# A nanobody against a DUF3800 domain-containing protein

A phenylalanine at the end of a helix is the landmark of this site on a DUF3800 domain-containing protein from Bifidobacteriaceae. Basic residues precede it, and a loop carrying glutamate, cysteine and tyrosine lies nearby. The structures and binding changes described here came from a computational model, and none was observed experimentally.

Target sequence: MLKAYIDESYTLPSVRGARGIYYVGSLLVDEQQDEYINRELSALRENVHRKFGIPQDAEFHGHCMFHYKDDWECMYGLHKQTHGIYKAAMRILADSGGILTFRGIRIEQGNEEYQWKVREAHGLALQHCLDRINFIGESLQEDILIIADKVEDAAAQEGRIRYIQENASHEEYEKRALANILFPFHWEDSREFVGLQMVDMALFISARAASAEAKGNDKSQGDKAVLATANIIKSNIRNSGVVFAEKQKITNEIF

Starting nanobody sequence: QVQLVESGGRLVQTGGSLRLSCAASGDIKSIVRVGWFRQAPGKEREFVAAINRINGRTYYADSVAGRFTISRDNAKNTVALQMNSLKPEDTAIYYCAAFGNSWDDDGGDYWGQGTQVTVSS

Modelled complex:
């Protein structure tokens, strides 16, 4: 049996009328890989506590580490050191051999339906992500236990996926039976699950790397560090892509 | 280009007090955090206390919270560690360290030579 740790990331463009991408990410692991990431992150946690005084129960969280929030406030202004911790966590993920799958839905700018399409983008991104990891489970003849970060609309999200599994139609090519996906989903606190922390960090850094890459020759030292860190996990990324929410047509966009 | 010199380490008895001082010189404008670390024989170096020079906040390891106080002398570019209620397990070499905001892999970390603190029963 496999575990898939699921996280979401939504990035609005800073430019007025610009479009963003709604991401869902998965970290797919077997039992040995899951044990490896738990053991190695526990050791990293002890090391950073000894070196920096970061709380031993600190949540490894991309946004908080990048912006020095909550458990990471004590690292304020220590860019190199905090980024070094981020790199170490991503090296643990990479060495585990876990499979990362990211699915993004591009939201068109200037559309009156912008808010409505954000809700659809979430459900669609989740469906596409589960479809891609279901293919891996089918190929390995393994069922997949879903462990996802708690969200307010968890029951609605799970219900939509269960409906798709029960009601697959030939008219909707992107709808899959999701036969290897186990129900119910386990909606958990990311503070309690290393796998949820790992997928959060992987998704966050990959999204930031895409933004940094788009800058061309105007990259800062921080941008270069982000790109180097995202490169650590690049070989773990499989079956990833971005599609337009307006059209249910899949286009491949490699991280 | 930052030099750190610790002073004040000596032998004290259990329950005693000791004040360590760390004088910084050189290009100190880039320094973000100054802290104290300690290494007991056979153990890894561990965090004790730190002060952030940007926002003035202080941070302490759980093992020393409430007993140790880190402070900054703005006029002298020194950082002090007041150590009260000392225990035998506080016996270690105490290092002053300074951390900058450099983006290179090795830059921005500066260490003193250490000062020995010994707490006897």
């Amino acid at each position: 049996m496999l575990k898939a740790y699921i996280d979401e990331s939504y990035t609005l463009p800073s430019v007025r009328g610009a479009r963003g991408i709604y991401y869902v990410g998965s970290l797919l692991v077997d039992e040995q890989q899951d044990e490896y990431i738990n053991r190695e992150l526990s050791a990293l946690r002890e090391n950073v506590h000894r070196k920096f005084g970061i709380p031993q129960d600190a949540e490894f969280h991309g946004h908080c580490m990048f912006h020095y929030k909550d458990d990471w406030e004590c690292m304020y202004g220590l860019h190199k050191q905090t980024h070094g911790i981020y790199k170490a966590a991503m090296r643990i993920l990479a060495d585990s051999g876990g499979i990362l799958t990211f699915r993004g839905i591009r939201i068109e700018q200037g559309n009156e339906e912008y808010q409505w399409k954000v809700r659809e983008a979430h459900g669609l991104a989740l469906q596409h992500c589960l479809d891609r990891i279901n293919f891996i489970g089918e190929s390995l003849q393994e069922d997949i236990l879903i462990i996802a970060d708690k969200v307010e609309d968890a029951a609605a999200q799970e219900g939509r996926i269960r409906y798709i599994q029960e009601n697959a139609s030939h008219e909707e090519y992107e709808k899959r039976a999701l036969a290897n996906i186990l129900f119910p989903f386990h909606w958990e606190d990311s503070r309690e699950f290393v796998g949820l922390q790992m997928v959060d960090m992987a998704l966050f850094i990959s999204a930031r790397a895409a933004s940094a890459e788009a800058k061309g020759n105007d990259k800062s030292q921080g941008d270069k560090a982000v790109l180097a860190t995202a490169n650590i996990i690049k070989s773990n990324i499989r079956n990833s892509g971005v599609v337009f929410a307006e059209k249910q047509k899949i286009t491949n966009e490699i991280f | 280009q930052v030099q750190l010199v610790e002073s004040g380490g000596r032998l004290v008895q259990t329950g005693g007090s000791l004040r360590l001082s760390c004088a910084a010189s050189g290009d100190i404008k880039s320094i973000v955090r100054v802290g104290w670390f300690r290494q007991a024989p056979g153990k890894e170096r561990e965090f004790v206390a730190a002060i952030n020079r940007i926002n003035g906040r202080t941070y302490y390891a759980d093992s020393v919270a409430g007993r140790f106080t880190i402070s900054r002398d703005n006029a002298k570019n020194t950082v002090a560690l007041q150590m009260n209620s000392l225990k035998p397990e506080d016996t270690a070499i105490y290092y002053c360290a300074a951390f900058g905001n450099s983006w290179d892999d090795d830059g921005g970390d500066y260490w003193g030579q250490g000062t020995q603190v010994t707490v006897s029963s």

Numbering runs sequentially along each chain and follows no antibody scheme. Every substitution was made in the nanobody, and each candidate was built from and compared with the best design so far, called the incumbent.

At the start, the nanobody's framework met the target's R50, K51, F52 and G53. CDR1 and CDR2 lay along the target loop from E73 to L78, while CDR3 reached the helix beginning at H79 and a second helix bearing Q221 and A225.

## CDR1 and CDR3 around the target's K51 and F52

The R33L candidate was a far poorer predicted binder than the starting design. In CDR1, R33 had hydrogen-bonded to the backbone of the target's F52 and C74 and packed against its L78. With leucine there, the model could not place the nanobody reliably. Leucine lacks arginine's reach and side-chain hydrogen-bond donors, so it probably could not tie these two stretches of the target together.

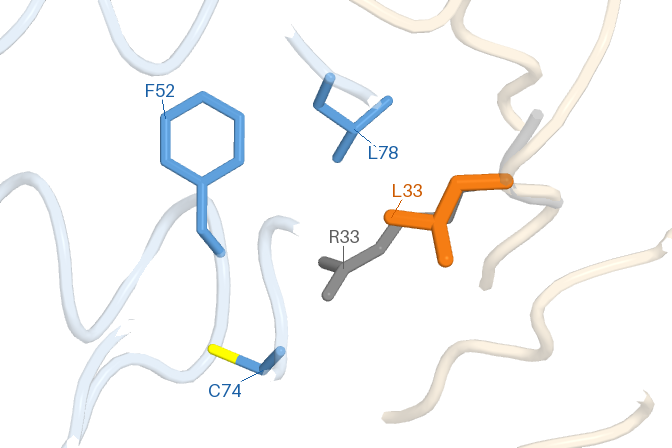
R33L, overlaid on the earlier pose, with the old side chain in gray, the new one in orange and the target's F52, C74 and L78 in blue. Throughout, dashed lines are the polar contacts of just the one model drawn; the description keeps to bonds found in a majority of the models.

D109E was expected to enhance affinity, and this candidate became the incumbent. In CDR3, D109 had made no consistent contact, whereas E109 formed a salt bridge with the target's K51. Glutamate carries the same charge one methylene farther out, which apparently brought it within range of the lysine.

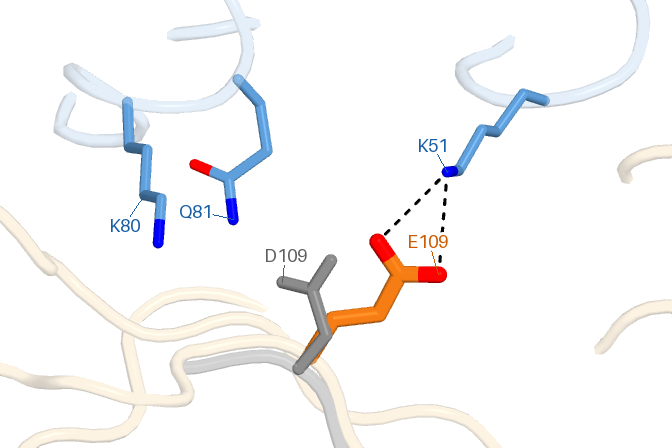
D109E near the target's K51, K80 and Q81.

With S30N/G100L, the design ranked higher, and both substitutions were carried forward. Position 30 in CDR1 had no lasting target contact before or after. In CDR3, G100 had grazed the target's L78 and Q81, and L100 grazed only Q81, but the neighboring N101 now packed against the target's H79. Replacing a flexible glycine may have settled the loop, although neither substitution was tested alone.

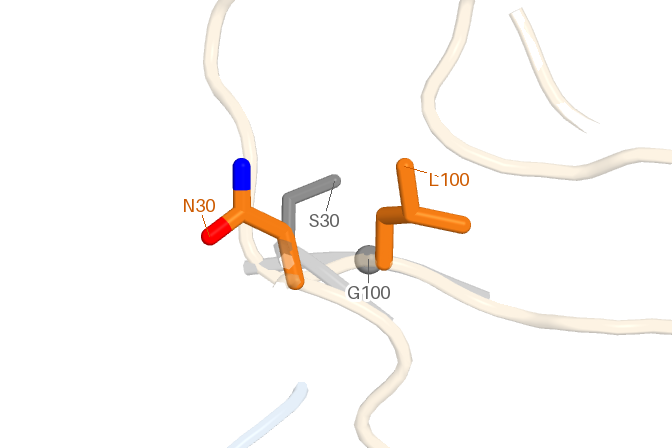
G100L and S30N, with no target residue close enough to be drawn.

## CDR2 and CDR3 along the target's Y76 to Q81

N52F/G108K came out far behind in the prediction. The nanobody's N52, in CDR2, had hydrogen-bonded to the backbone of the target's Y76, and the backbone of its G108 had bonded to the target's Q81. No dependable pose emerged. A phenylalanine side chain cannot make that bond to Y76, and the lysine added positive charge near an already basic surface, so either could have been responsible.

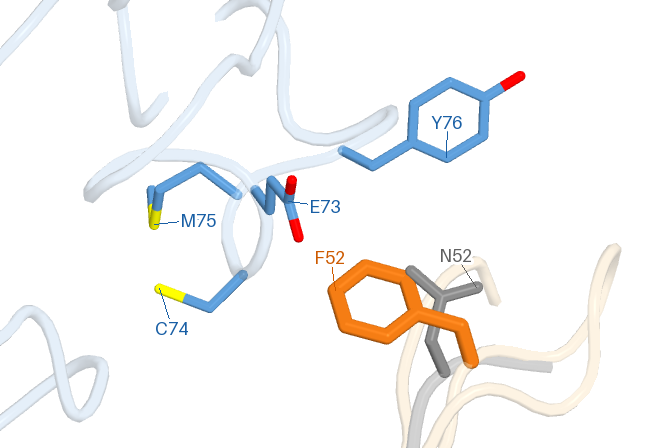
N52F beside the target's E73, C74, M75 and Y76.

N52D/W103D also ranked much lower, and its position on the target was uncertain. The large ring of the nanobody's W103 had rested against the target's H79, K80, H83, Q221 and A225 and hydrogen-bonded to Q221. Aspartate could cover little of that surface. At nanobody position 52, it preserved asparagine's shape but removed the amide donor, which may have mattered too.

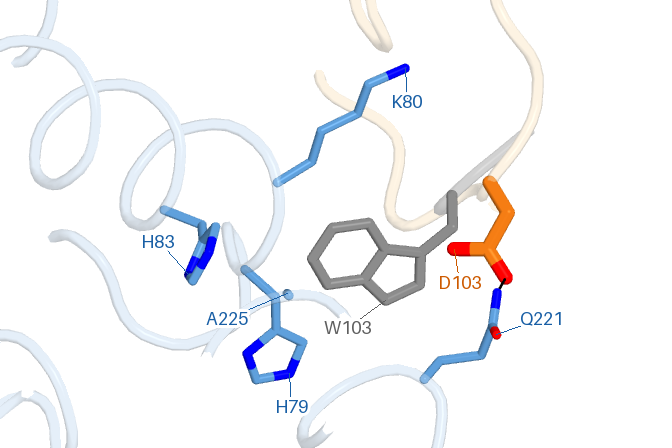
W103D among the target's H79, K80, H83, Q221 and A225.

A large reduction in affinity was predicted for N52D/F99Y/S102K/D104E. Besides changing the nanobody's N52 again, it altered F99, which had packed on the target's F52, and S102 and D104, which had respectively brushed the target's K80 and bonded to it through the backbone. The model found no convincing complex. Lysine beside K80 could have been repulsive, but the individual effects could not be separated.

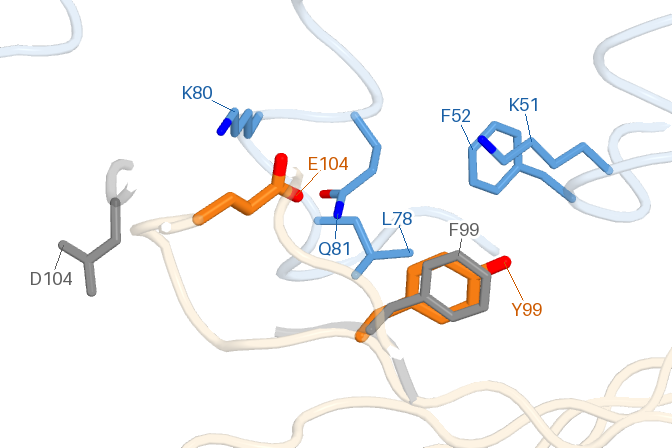
F99Y and D104E, overlaid on the earlier pose, near the target's K51, F52, L78, K80 and Q81.

The R33L/F99Y/N101D/G108I candidate was a much poorer predicted binder. It changed the nanobody residues that had met the target's F52, L78, H79 and Q81, and it yielded no reliable pose. Because R33L had done the same by itself, this result said little about the CDR3 substitutions.

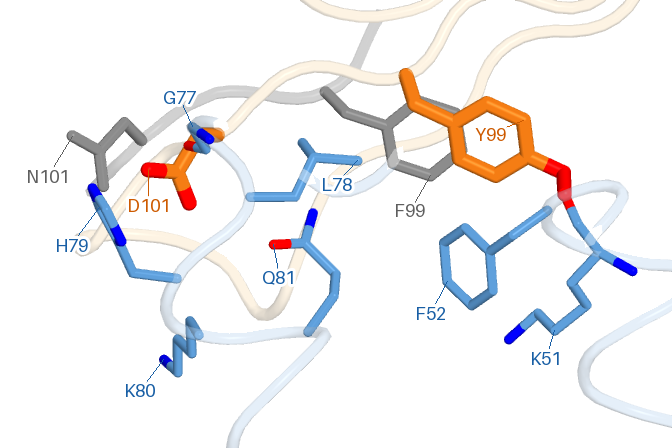
N101D and F99Y near the target's F52, L78, H79 and Q81.

F99L/G107I ranked far below the incumbent. The nanobody's L99 kept the packing against the target's F52 and added L78, while I107 lost the light touch that glycine had made with the target's K80 and Q81. These contacts hardly explain so large a drop. The aromatic ring may have fitted better, or a branched residue at 107 may have strained CDR3.

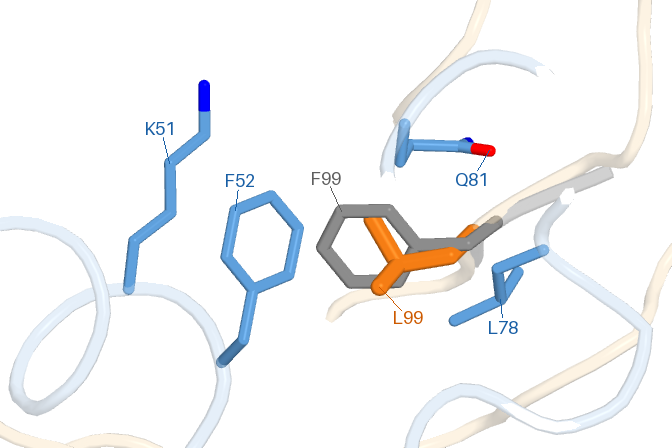
F99L beside the target's K51, F52, L78 and Q81.

## The target's E73 to L78 loop and the flanking helices

N55L was expected to reduce affinity. In CDR2, N55 had only skimmed the target's E73 and Y76, and leucine packed against Y76. Farther away, the nanobody's F99 gained contact with the target's L78, but its N101 lost contact with H79. The local gain may have come at the cost of a less favorable fit elsewhere.

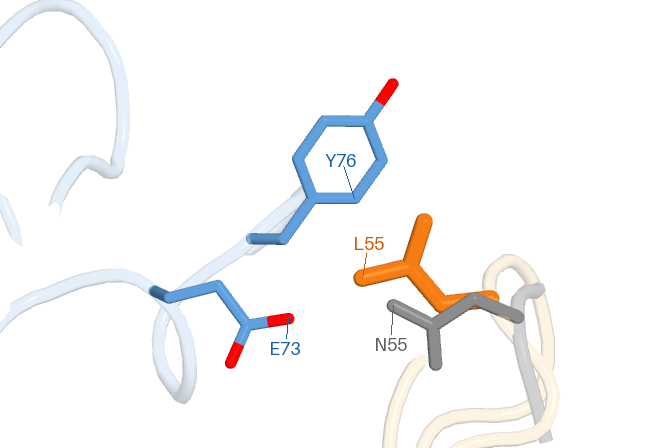
N55L next to the target's E73 and Y76.

The prediction put V32Y/W103H far behind, with no trustworthy pose. In CDR1, V32 had fitted against the target's G77 and L78, where tyrosine might have been too bulky. Histidine kept a ring at nanobody position 103, but one perhaps too small to span the target's H79 and Q221 helices.

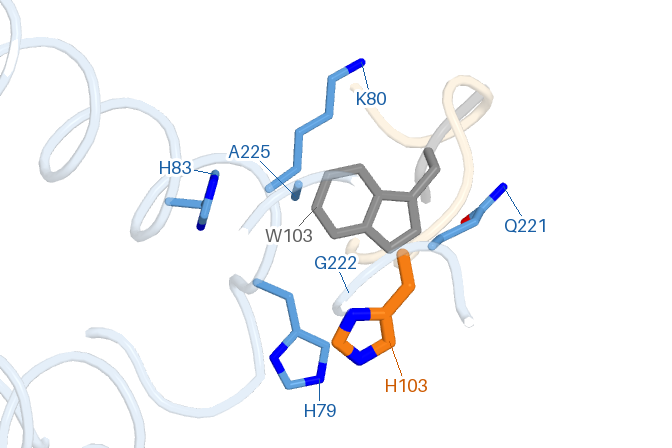
W103H, overlaid on the earlier pose, with the target's H79, K80, H83, Q221 and A225.

N55K/Y59W made a far poorer predicted binder. In CDR2, W59 still packed against the target's E73 and C74 but lacked tyrosine's hydrogen bond to E73, and K55 only brushed the target's Y76. As with N55L, the nanobody's F99 gained L78 and its N101 lost H79. The repetition suggested that replacing N55 shifted the fit, though the larger ring at 59 could also have contributed.

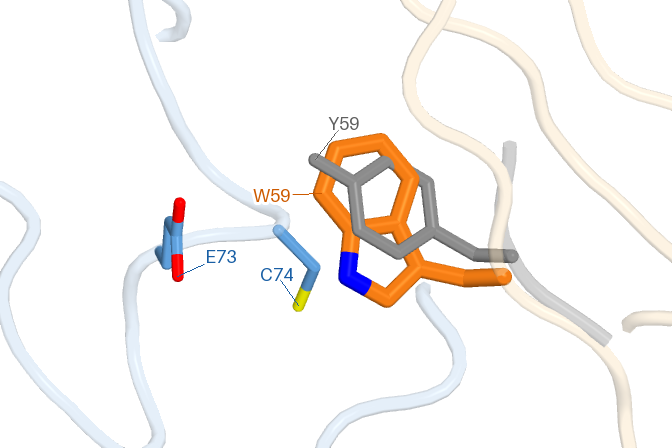
Y59W against the target's E73 and C74.

For R33S/W103Y/G108S/E109R, the model predicted sharply reduced affinity and could not settle on a pose. Serine was probably too short to make R33's bond to the target's F52 backbone, and tyrosine offered less surface than W103. The nanobody's G108, which had bonded to the target's Q81, also changed, and R109 put a positive charge where glutamate had paired with the target's K51. Several of these could have been costly.

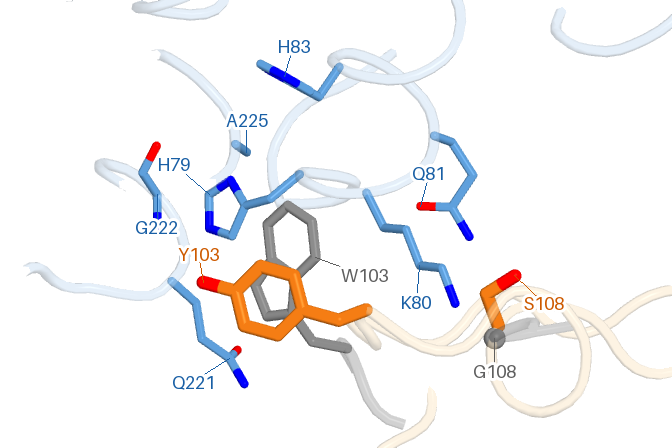
W103Y and G108S, overlaid on the earlier pose, near the target's H79, K80, Q81 and Q221.

V32I/Y59I ranked about level with the incumbent and was not carried forward. The nanobody's I32 packed against the target's G77 and L78 as valine had. I59 retained contact with the target's C74 but lost both the packing and the hydrogen bond with E73. That bond therefore seemed dispensable, unless I32 compensated, making its loss an unlikely sole explanation for the N55K/Y59W result.

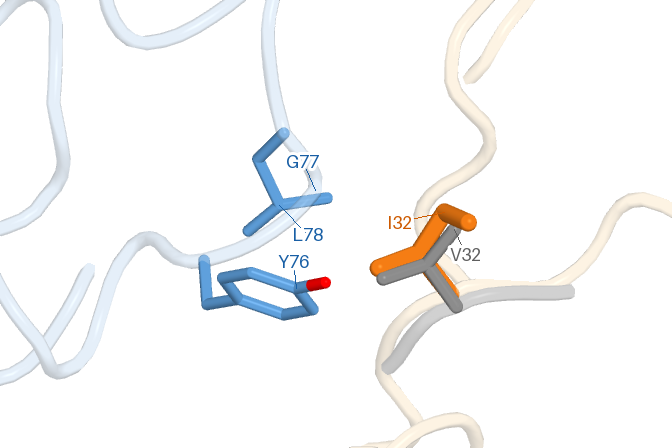
V32I beside the target's Y76, G77 and L78.

## The CDR loops across the site

L100A/E109Y came out well behind in the prediction. In CDR3, A100 touched the target's Q81 lightly, as leucine had. Y109 packed against the target's F52 but gave up the salt bridge to K51. Given the earlier gain from D109E, the missing charge pair was a likely cause, although shrinking L100 may have added to the loss.

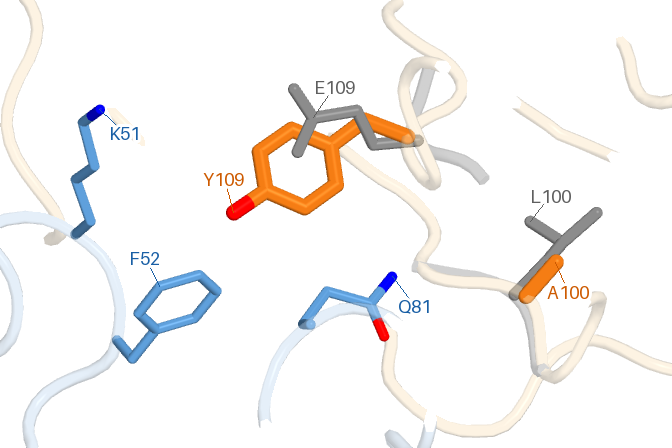
E109Y and L100A with the target's K51, F52 and Q81.

R33H/N52H/N101E/D104N ranked much lower, and no clear binding arrangement was found. The nanobody's R33 and N52 had bonded to the target backbone at F52 and Y76, while its N101 and D104 had met H79 and K80. Histidine can donate hydrogen bonds, but its rigid ring may have placed the donors poorly. The CDR3 changes could not be judged separately.

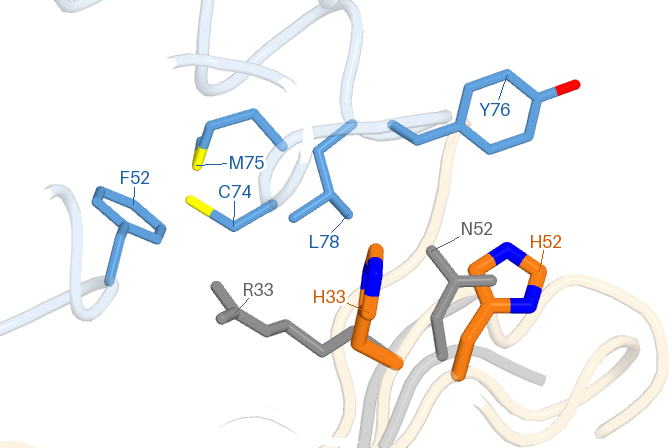
R33H and N52H, overlaid on the earlier pose, beside the target's F52, C74, Y76 and L78.

I54L/R57K/D105S/G108N was a better predicted binder and replaced the incumbent. In CDR2, L54 preserved the packing against the target's Y76, and K57 kept the salt bridge to E73 without arginine's additional packing. In CDR3, position 105 had no persistent contact as either aspartate or serine, and N108 maintained the backbone bond to the target's Q81. The contacts did not account for the gain, and no single substitution could be credited.

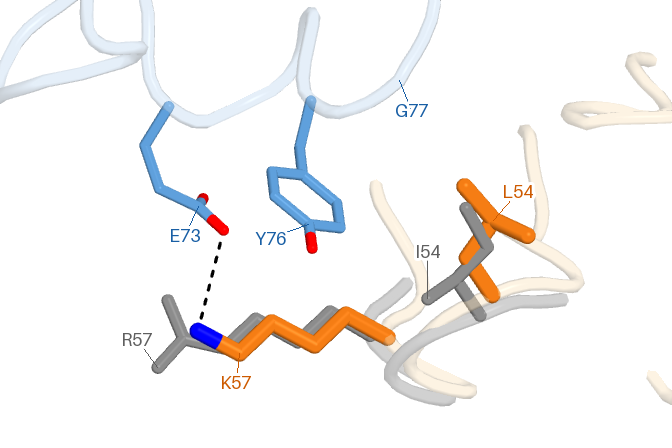
I54L and R57K near the target's E73, Y76 and G77.

R33K/N52F/Y59F/N101Y was expected to reduce affinity greatly, and the model could not dock it with confidence. Lysine retained the charge at nanobody position 33 but lacked the branched guanidinium group that had likely linked the target's F52 and C74. The phenylalanines removed the polar groups that had bonded to the target's Y76 and E73, and tyrosine added bulk where N101 had met H79. The cause could not be narrowed further.

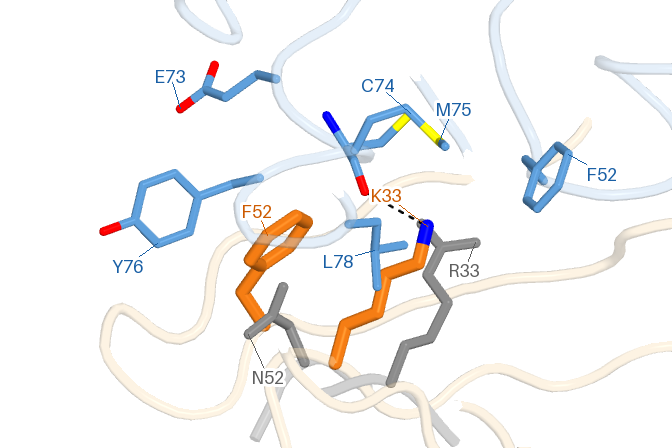
R33K and N52F near the target's F52, E73, C74, Y76 and L78.

## The assembled interface

The best design overall carried S30N/I54L/R57K/G100L/D105S/G108N/D109E. It was a far better predicted binder than the starting nanobody, and its interface was modelled with moderate confidence.

Final nanobody sequence: QVQLVESGGRLVQTGGSLRLSCAASGDIKNIVRVGWFRQAPGKEREFVAAINRLNGKTYYADSVAGRFTISRDNAKNTVALQMNSLKPEDTAIYYCAAFLNSWDSDGNEYWGQGTQVTVSS

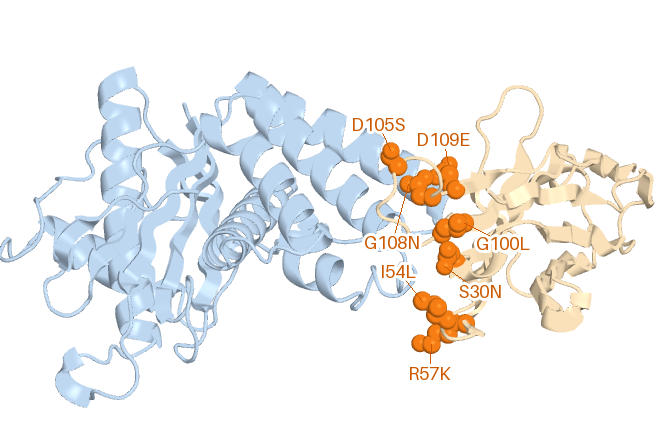
The final complex, with the target in pale blue, the nanobody in pale orange and the side chains that differ from the start as orange spheres.

The predictions favored a binder that satisfied the target's exposed backbone and paired with its charges. The clearest cases, each tested alone, were arginine at nanobody position 33, reaching the target's F52 and C74 backbone, and glutamate at 109, long enough to meet K51. Asparagine at 52, bonding to the target's Y76, and tryptophan at 103, spanning the H79 and Q221 helices, also appeared important, although they were only ever replaced alongside other residues.

Around these, the favored designs had a modest aliphatic side chain at nanobody position 32 for the target's G77 and L78, another at 54 for Y76, a positive charge at 57 for E73, and phenylalanine at 99 for F52. The framework's F37, E44 and F47 supported the target's R50 to G53 stretch but were never varied, while CDR3 made backbone bonds to K80 and Q81.

The predictions argued against replacing the nanobody's R33, N52, W103 or N55, removing the charge at 109 and, more tentatively, adding bulk at 107. They also discouraged trading established polar contacts for extra hydrophobic packing, since candidates that gained such packing at 55, 99 or 109 still ranked lower.